Student: How does this antibody Fv sit on its target, a flavin reductase from Xanthobacteraceae?

Target: MKRQSAAKIDTPFDPLALRRVLGRFATGVAVVTAEGGEAGMVGMTMSSFNSVSLDPPLVLFSVARSALSLPVLRGAQGYGISILGHHQEHVSNRFARPLEDKWSGVEVRRGESQVPLIEGALAHLECAPYACHEGGDHEVFIARVLRFSAADGGDPLIFFGGRYRALASGEAGHGQPSHASQGQRP

Starting design: VH: QVQLVQSGAEVKKPGSSVKVSCKASGGIFSSSGNNWVRQAPGQGLEWMGGIDPMFDTPNYAQKFQGRVTITADKSTSTAYMELSSLRSEDTAVYYCARDLGENDFKFFGFEVWGQGTTVTVSS VL: QSVLTQPPSASGTPGQRVTISCSGSSSKTGDYAINWYQQLPGTAPKLLIYDDYLRDSGVPDRFSGSKSGTSASLAISGLQSEDEADYYCAALVDDGDAEVFGGGIKLTVL

Predicted structure:
């Protein structure tokens, strides 16, 4: 039995089917931010945030080559990373689209490096550029953590199967987010 | 602002093909998929398929598999839908539509629509 | 074979609250995000609601969406004559790579 040649490597996979399989890996949700000078502040929602190293302190995220914010992120002197809390779906939605009023109504503070940090997040990182690598249809950014903080509590915003999710309440059942969704909605 | 402008109305004979164009302006062509939805006279909306220009990989509704070809040209910010082997029941308005999502994170829904292209198939 | 079923029509009078329904044909429908579209006569559809209950940009807060089990609803409060339109629910299948529309419902404002 002969091993098949490298020609199978050239056969395209269905990238949508692959994306659906990859969506089975549940993630948190982060907003990566930067100061764009004349472009102003930029921010982009992603699920690609991950840790890389503790010594040196490194994290990564990837950005689609088609993203409008990519040129600003390539040239940025620093990144803010805001790990979103359970109640910040509206923040996630806002920074997942190229809206002209993206920052309107968003509470922001500036870190020591002047990067925007989104208030109310579970955690904040201030980072410097470390490396950037080609990753096919994305670019992989590795960033050096300069400073970090975390909120005392709160649940994360979860992303799974293309939808936002919540941590279960610990009750056996259907995994619904909370009882309050019926009678206490705004 | 993002706009989608479609090619003009077409009158076709059964058995022929039609190719409808959808040009994007004022925004981001390659950051999210371009989709096609049709509506026969007096009928509801029917998703036909879409293409993500970044992957150049179409996704088709099963009903149209084998008759529809969706393509994209990044250099002109234009997507195309071609429907072959036309029948009278293919008489419809054909819309292109897309979401405004960025960075391949989440599909929200069809936030931007073209004006529609009327295709009439008559013997 | 329809994933989503909508009644063919509904009606109301100005100032009323109306609720437009959308029913799933299987238990899988509870897992799909539901979107709502408005189509005024002679125009392209317009997204109103995504992710079951979130309003798209510029949509008035008198439009609201909800989902319970395999049923979704669009509520319109303070009904206005310009709300007379066709309304479609849609399920996002394949993690949003495809969208399946309900049959639509014609809302008449009397």
């Amino acid at each position: 039995m002969k091993r098949q040649s490298a020609a199978k490597i050239d056969t395209p996979f269905d990238p949508l089917a692959l994306r659906r399989v990859l969506g089975r890996f549940a993630t948190g949700v982060a907003v990566v931010t930067a100061e764009g000078g004349e472009a102003g502040m930029v921010g982009m929602t992603m699920s690609s945030f991950n840790s890389v190293s503790l010594d040196p302190p490194l994290v990564l995220f990837s950005v689609a080559r088609s993203a409008l914010s990519l040129p600003v992120l390539r040239g940025a002197q620093g990144y803010g990373i805001s790990i979103l809390g359970h109640h910040q779906e509206h923040v996630s939605n806002r920074f997942a689209r190229p809206l002209e009023d993206k920052w309107s109504g968003v509470e922001v503070r500036r870190g020591e490096s002047q990067v925007p940090l989104i208030e109310g997040a579970l955690a904040h990182l201030e980072c410097a550029p470390y490396a950037c690598h080609e990753g096919g249809d994305h670019e992989v950014f590795i960033a050096r953590v300069l400073r970090f903080s975390a909120a005392d509590g709160g649940d994360p915003l979860i992303f799974f199967g293309g939808r936002y999710r919540a941590l279960a309440s610990g009750e056996a059942g259907h995994g619904q987010p909370s009882h309050a969704s019926q009678g206490q909605r705004p | 602002q993002v706009q989608l402008v479609q090619s003009g109305a077409e009158v076709k004979k059964p058995g022929s093909s039609v190719k409808v164009s959808c040009k994007a302006s004022g925004g981001i062509f390659s950051s999210s998929g371009n989709n096609w939805v049709r509506q026969a006279p007096g009928q509801g909306l029917e998703w036909m398929g879409g293409i993500d220009p970044m992957f150049d990989t179409p996704n088709y509704a099963q009903k149209f598999q084998g008759r529809v070809t969706i393509t994209a040209d990044k250099s002109t910010s234009t997507a195309y839908m071609e429907l072959s082997s036309l029948r009278s029941e293919d008489t419809a308005v054909y819309y292109c539509a897309r979401d405004l999502g960025e960075n391949d994170f989440k599909f929200f829904g069809f936030e931007v629509w073209g004006q529609g292209t009327t295709v009439t198939v008559s013997s | 074979q329809s994933v989503l079923t909508q009644p063919p029509s509904a009606s109301g009078t100005p100032g009323q609250r109306v609720t437009i329904s959308c029913s799933g044909s299987s238990s899988k429908t509870g897992d799909y995000a539901i979107n709502w579209y408005q189509q005024l006569p002679g125009t392209a559809p317009k997204l109103l609601i995504y992710d079951d209950y979130l309003r798209d940009s510029g949509v008035p807060d008198r439009f609201s969406g909800s989902k319970s089990g395999t049923s979704a609803s669009l509520a319109i409060s303070g009904l206005q004559s310009e709300d007379e339109a066709d309304y479609y629910c849609a399920a996002l299948v394949d993690d949003g790579d495809a969208e399946v529309f309900g049959g639509g419902i014609k809302l008449t404002v009397l």

Tutor: All structures and binding effects here are computed; none is measured. Numbering is sequential along each chain, and residues not marked heavy or light are the target's.

Heavy CDR3 lies centrally, with heavy Phe105 in a pocket lined by Val29, Thr45, Ala96, Phe159 and Tyr164. Acidic binder residues meet Arg19, Arg20, Arg97 and Arg163 around it. Each trial mutates the best design so far, the parent.

Student: Take heavy Thr57→Ala + Lys106→Arg + Phe108→Pro. The threonine touches Pro15, the lysine Phe159, Gly162 and Tyr164, and the phenylalanine Asn93, Ala96 and Arg97. Is this variant expected to bind less well than the parent?

Tutor: Yes, far weaker binding is predicted. Alanine still reaches Pro15, but arginine abandons the aromatic rings for like-charged Arg19, and proline makes no lasting contact. Either loss could contribute.

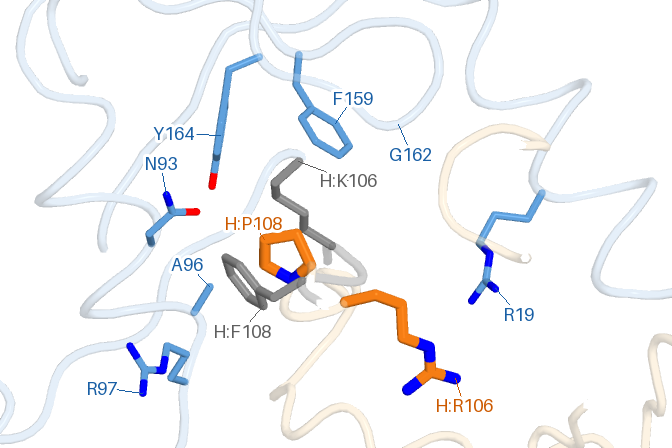
Heavy Lys106→Arg + Phe108→Pro near Arg97, Phe159 and Tyr164, with old side chains gray, new ones orange and target residues blue. Here and below, any dashes link polar atoms that lie close in one sampled model; a bond that most other predictions lack is treated as absent in the text.

Student: Heavy Glu111 pairs with Arg97, light Tyr53 hydrogen-bonds to Glu89, and light Asp97 bridges Arg19 and Arg20. Tell me what heavy Glu111→Arg + light Tyr53→Ser + light Asp97→Thr does to affinity.

Tutor: It lowers predicted affinity. Arginine now faces Arg97, serine misses Glu89, and threonine hydrogen-bonds to Arg20 without the salt bridges. Poorer charge matching is a likely cause.

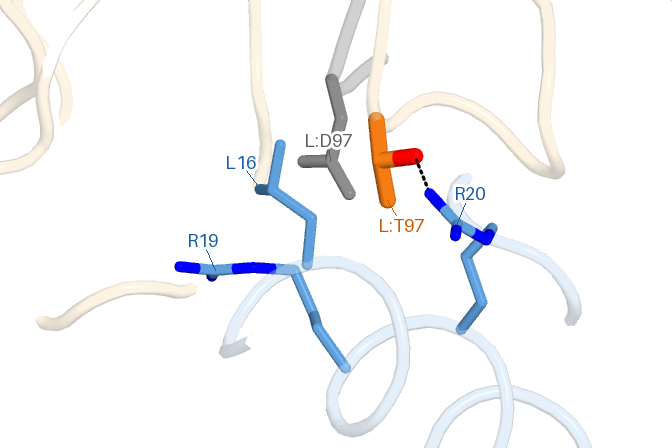
Light Asp97→Thr beside Leu16, Arg19 and Arg20.

Student: Heavy Phe105 fills the pocket, light Ala33 rests on Arg163, and light Asp51 grazes that arginine. Does heavy Phe105→Ser + light Ala33→Lys + light Asp51→Glu weaken or strengthen binding?

Tutor: It greatly weakens modelled binding. No reliable pose emerges, so emptying the pocket and putting lysine near Arg163 are only possible explanations.

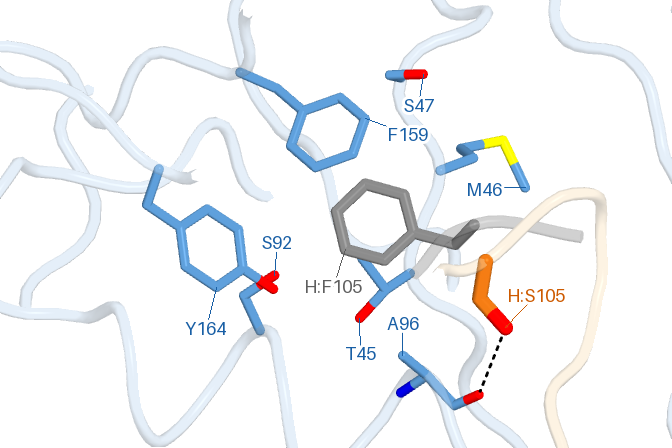
Heavy Phe105→Ser with Thr45, Ala96, Phe159 and Tyr164.

Student: Heavy Ile28→Tyr + Met54→Phe + Phe55→Leu changes residues touching Leu68, Asp137 and Pro15, respectively. Would one expect this to bind less well than the parent?

Tutor: No, better binding is expected, and it becomes the parent. Those contacts persist, while tyrosine adds Pro98 and the new phenylalanine adds Ser66. Broader packing probably helps, though no mutation is isolated.

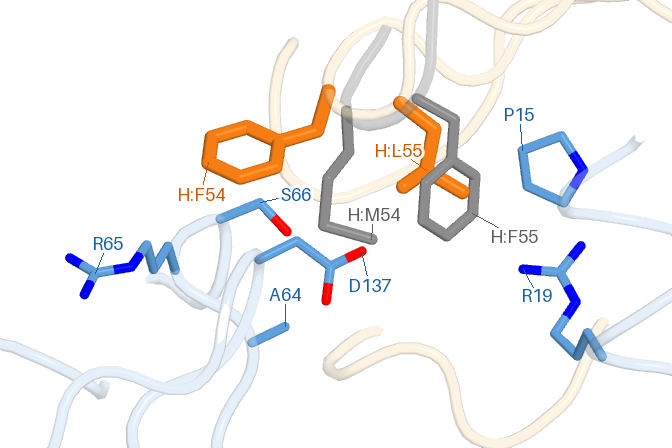
Heavy Met54→Phe + Phe55→Leu near Pro15, Ser66 and Asp137.

Student: Light Gly30 skims Arg163, light Leu54 skims Asn93, and light Asp95 lies against Arg20 and Gly161. What does light Gly30→Asp + Leu54→Glu + Asp95→Leu do to affinity?

Tutor: It raises computed affinity, so all three carry forward. The new leucine keeps the same partners, the aspartate has no stable one, and the glutamate sits near like-charged Glu89. These contacts don't explain the gain.

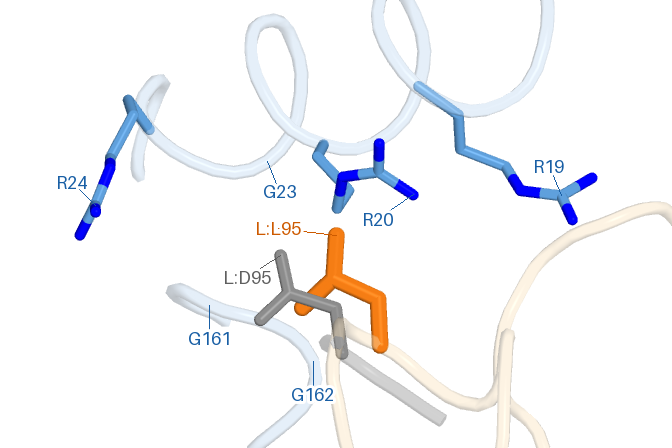
Light Asp95→Leu beside Arg20 and Gly161.

Student: Heavy Asn103 touches Met44 and Val63 and hydrogen-bonds to Ala64's backbone. Does heavy Asn103→Met weaken or strengthen binding?

Tutor: It strengthens predicted binding and is kept. Methionine enters the pocket against Val29, Thr45, Ala96 and Phe159, while heavy Phe105 shifts toward Arg19 and Leu22. Heavy Asp104 trades its Arg19 salt bridge for a His138 hydrogen bond. The flexible, nonpolar side chain probably lets the loop bury more hydrophobic surface.

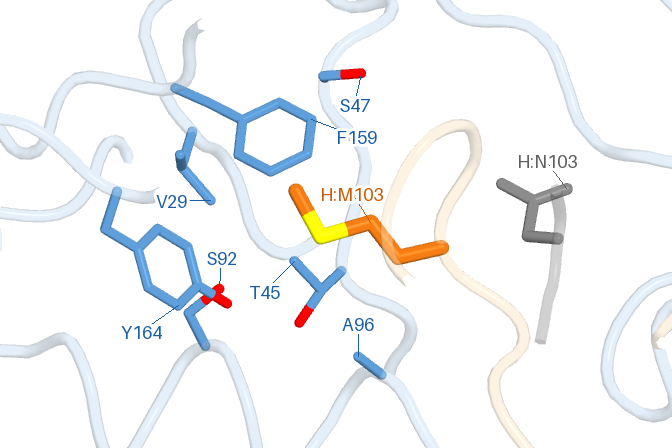
Heavy Asn103→Met among Val29, Thr45, Ala96 and Phe159, with the old binder overlaid on the new pose.

Student: Heavy Ser31 grazes Ser66, heavy Phe105 now touches Arg19, Leu22 and Phe159, and light Gly96 has no regular partner. Is heavy Ser31→Asn + heavy Phe105→Leu + light Gly96→Tyr expected to bind less well than the parent?

Tutor: Yes, weaker binding is predicted. Leucine retains the ring's partners and asparagine stays marginal. Tyrosine leans on Arg20, which loses its salt bridge to light Asp97, perhaps part of the cost.

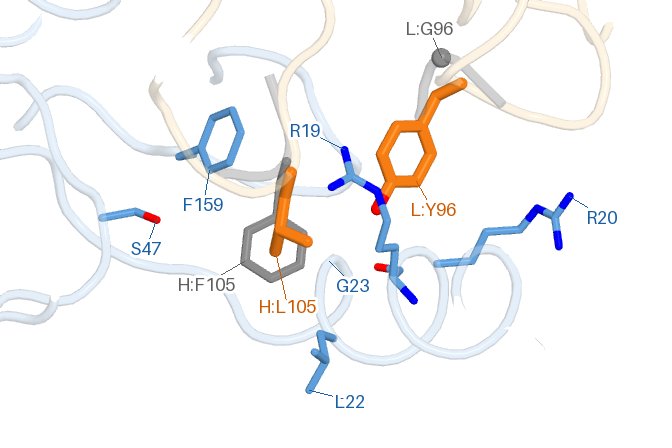
Heavy Phe105→Leu + light Gly96→Tyr near Arg19, Arg20, Leu22 and Phe159.

Student: Light Val93 makes no sustained target contact. Tell me what light Val93→Asn does to affinity.

Tutor: It lowers modelled affinity. Asparagine makes none either, but light Asp94 slips off Arg20 and light Leu95 off Gly161. Valine may support the loop's shape.

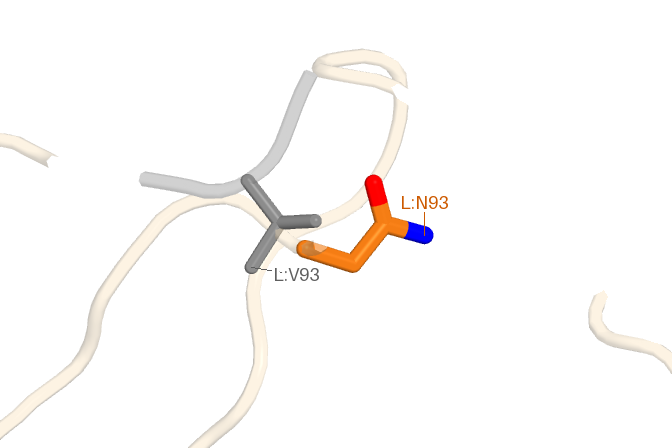
Light Val93→Asn, with no target residue near enough to draw.

Student: Heavy Met103 occupies the pocket. Does heavy Met103→Ser weaken or strengthen binding?

Tutor: It weakens predicted binding. Serine only brushes Met44, Thr45 and Ala96. Since methionine also beats asparagine, nonpolar reach seems to matter here.

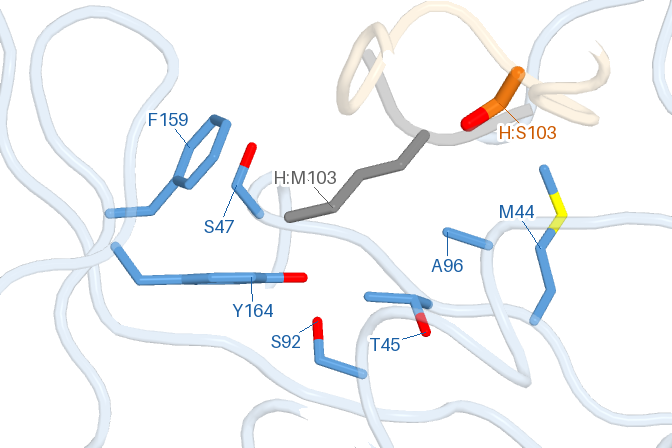
Heavy Met103→Ser near Met44, Thr45, Ala96 and Phe159.

Student: Heavy Ser31→Asn + heavy Met103→Ser + light Gly96→Tyr changes that pocket residue, the serine by Ser66 and the unengaged glycine. Would one expect poorer binding than the parent's?

Tutor: Yes, much poorer binding is expected. Asparagine and serine hardly engage, tyrosine meets Arg19, and heavy Phe105 moves back toward Thr45. The drop exceeds that for heavy Met103→Ser alone, suggesting the other pair adds a cost.

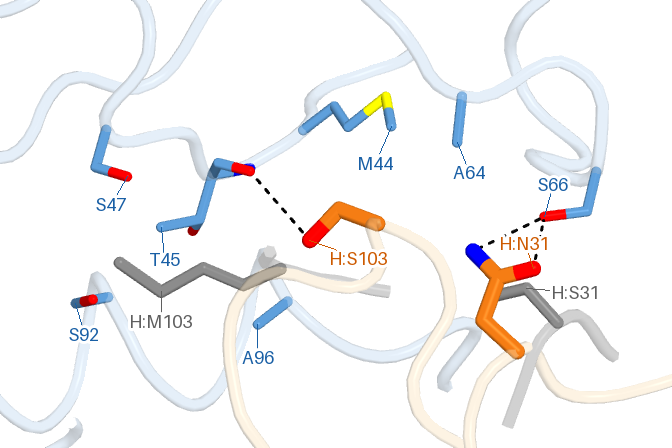
Heavy Ser31→Asn + Met103→Ser near Thr45, Ser66 and Ala96.

Student: Heavy Phe105 touches Arg19, Leu22 and Phe159, light Asp56 pairs with Arg97, and light Val93 stays clear. What does heavy Phe105→Leu + light Asp56→Glu + light Val93→Asn do to affinity?

Tutor: It lowers computed affinity, although leucine and glutamate preserve those contacts. Light Val93→Asn is unfavorable alone and might account for it.

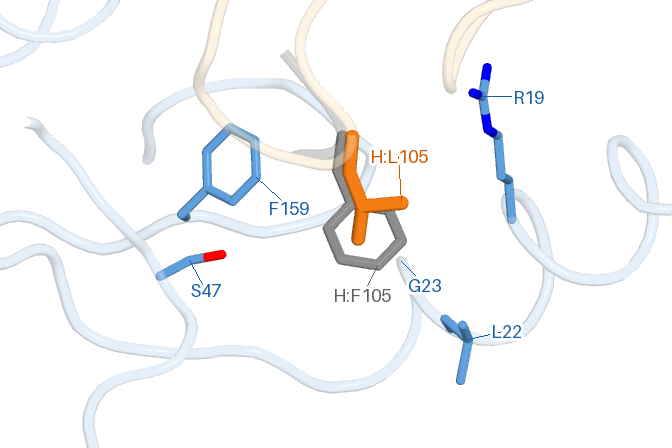
Heavy Phe105→Leu beside Arg19, Leu22 and Phe159.

Student: Heavy Phe105 and Lys106 share Phe159, the lysine also touches Tyr164, and light Leu95 meets Arg20 and Gly161. Does heavy Phe105→Leu + heavy Lys106→Gly + light Leu95→Asp weaken or strengthen binding?

Tutor: It sharply weakens predicted binding. Aspartate keeps both partners and leucine sits on Thr45 and Phe159, but glycine loses the aromatic contacts. Removing lysine's long hydrocarbon stem may cost packing and loosen the loop.

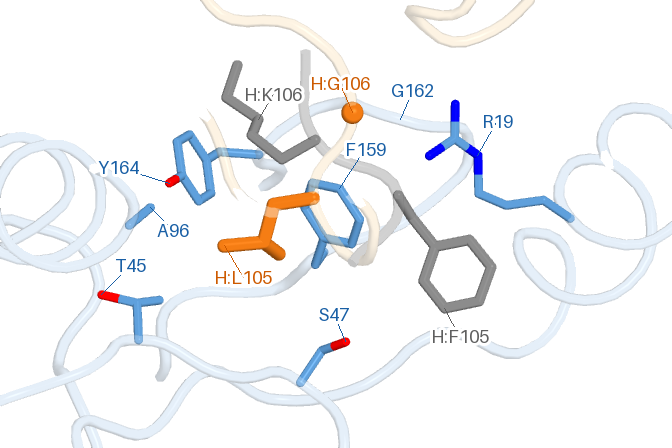
Heavy Phe105→Leu + Lys106→Gly near Thr45, Phe159 and Tyr164.

Student: Heavy Ser31 grazes Ser66, light Tyr50 lies on Asn93 and hydrogen-bonds to Arg97, and light Glu54 neighbors Glu89. Would heavy Ser31→Tyr + light Tyr50→Asn + light Glu54→Tyr be expected to bind less well than the parent?

Tutor: Yes, that is the prediction. The new tyrosines engage Ser66 and Glu89, but asparagine scarcely reaches Asn93 or Arg97. That loss may outweigh the additions.

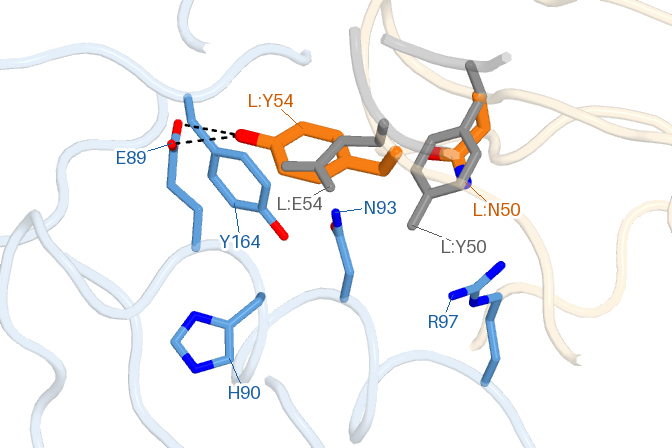
Light Tyr50→Asn + Glu54→Tyr near Glu89, Asn93 and Arg97.

Student: Heavy Phe107 just brushes Arg19. Tell me what heavy Phe107→Asn does to affinity.

Tutor: It leaves modelled affinity about unchanged, so the parent stays. Asparagine hydrogen-bonds to Arg19, perhaps merely replacing bonds to water.

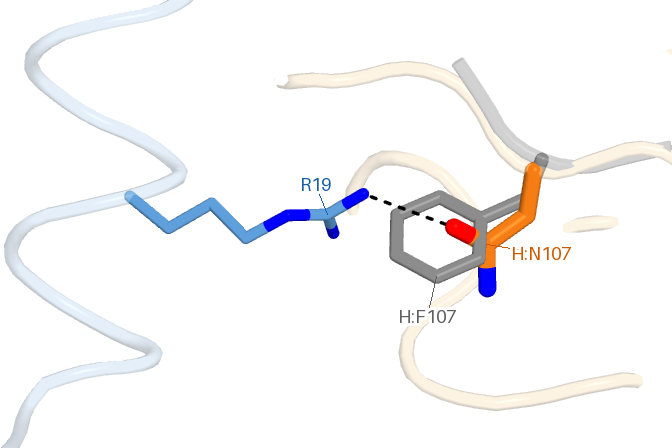
Heavy Phe107→Asn beside Arg19.

Student: Heavy Met103→Ser + Phe105→Pro + Lys106→Gly replaces residues that all touch Phe159. Does it weaken or strengthen binding?

Tutor: It greatly weakens computed binding. Proline takes the pocket and serine hydrogen-bonds to Thr45's backbone, while glycine makes only glancing contact. The rearranged loop apparently cannot replace the larger side chains.

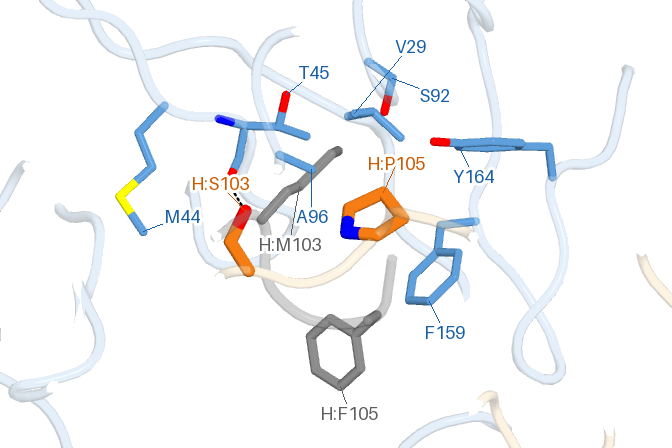
Heavy Met103→Ser + Phe105→Pro near Val29, Thr45 and Phe159, with the old binder overlaid on the new pose.

Student: Which design comes out best?

Tutor: The one with heavy Ile28→Tyr + Met54→Phe + Phe55→Leu + Asn103→Met and light Gly30→Asp + Leu54→Glu + Asp95→Leu, predicted to bind far better than the start.

Its sequence: VH: QVQLVQSGAEVKKPGSSVKVSCKASGGYFSSSGNNWVRQAPGQGLEWMGGIDPFLDTPNYAQKFQGRVTITADKSTSTAYMELSSLRSEDTAVYYCARDLGEMDFKFFGFEVWGQGTTVTVSS VL: QSVLTQPPSASGTPGQRVTISCSGSSSKTDDYAINWYQQLPGTAPKLLIYDDYERDSGVPDRFSGSKSGTSASLAISGLQSEDEADYYCAALVDLGDAEVFGGGIKLTVL

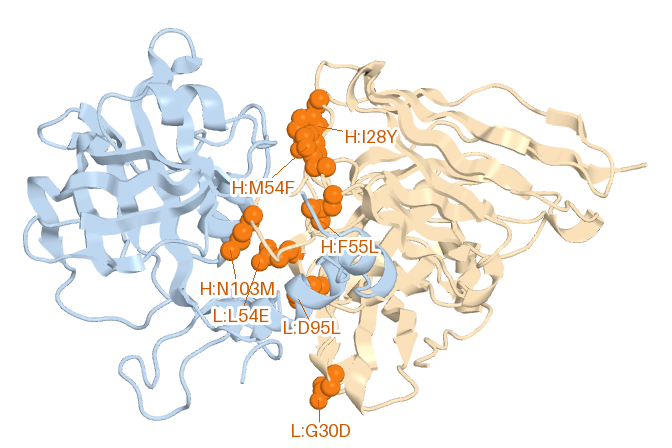
The final complex, with the target pale blue, the binder pale orange and mutated side chains as orange spheres.

Student: What does this target want from a binder?

Tutor: The predictions favor a hydrophobic center around Phe159. Methionine at heavy 103 is the only gain isolated by a single mutation. Combined mutations suggest keeping heavy Phe105, Lys106 and Phe108, plus light Tyr50 against Asn93 and Arg97, and placing aromatics at heavy 28 and 54.

At the rim, they favor acids facing the target's arginines, notably heavy Glu111 and light Asp97. They disfavor small or polar residues at heavy 103, sets that put glycine or proline into heavy CDR3 or positive charge beside those arginines, and asparagine at light 93, even though that position lies off the target.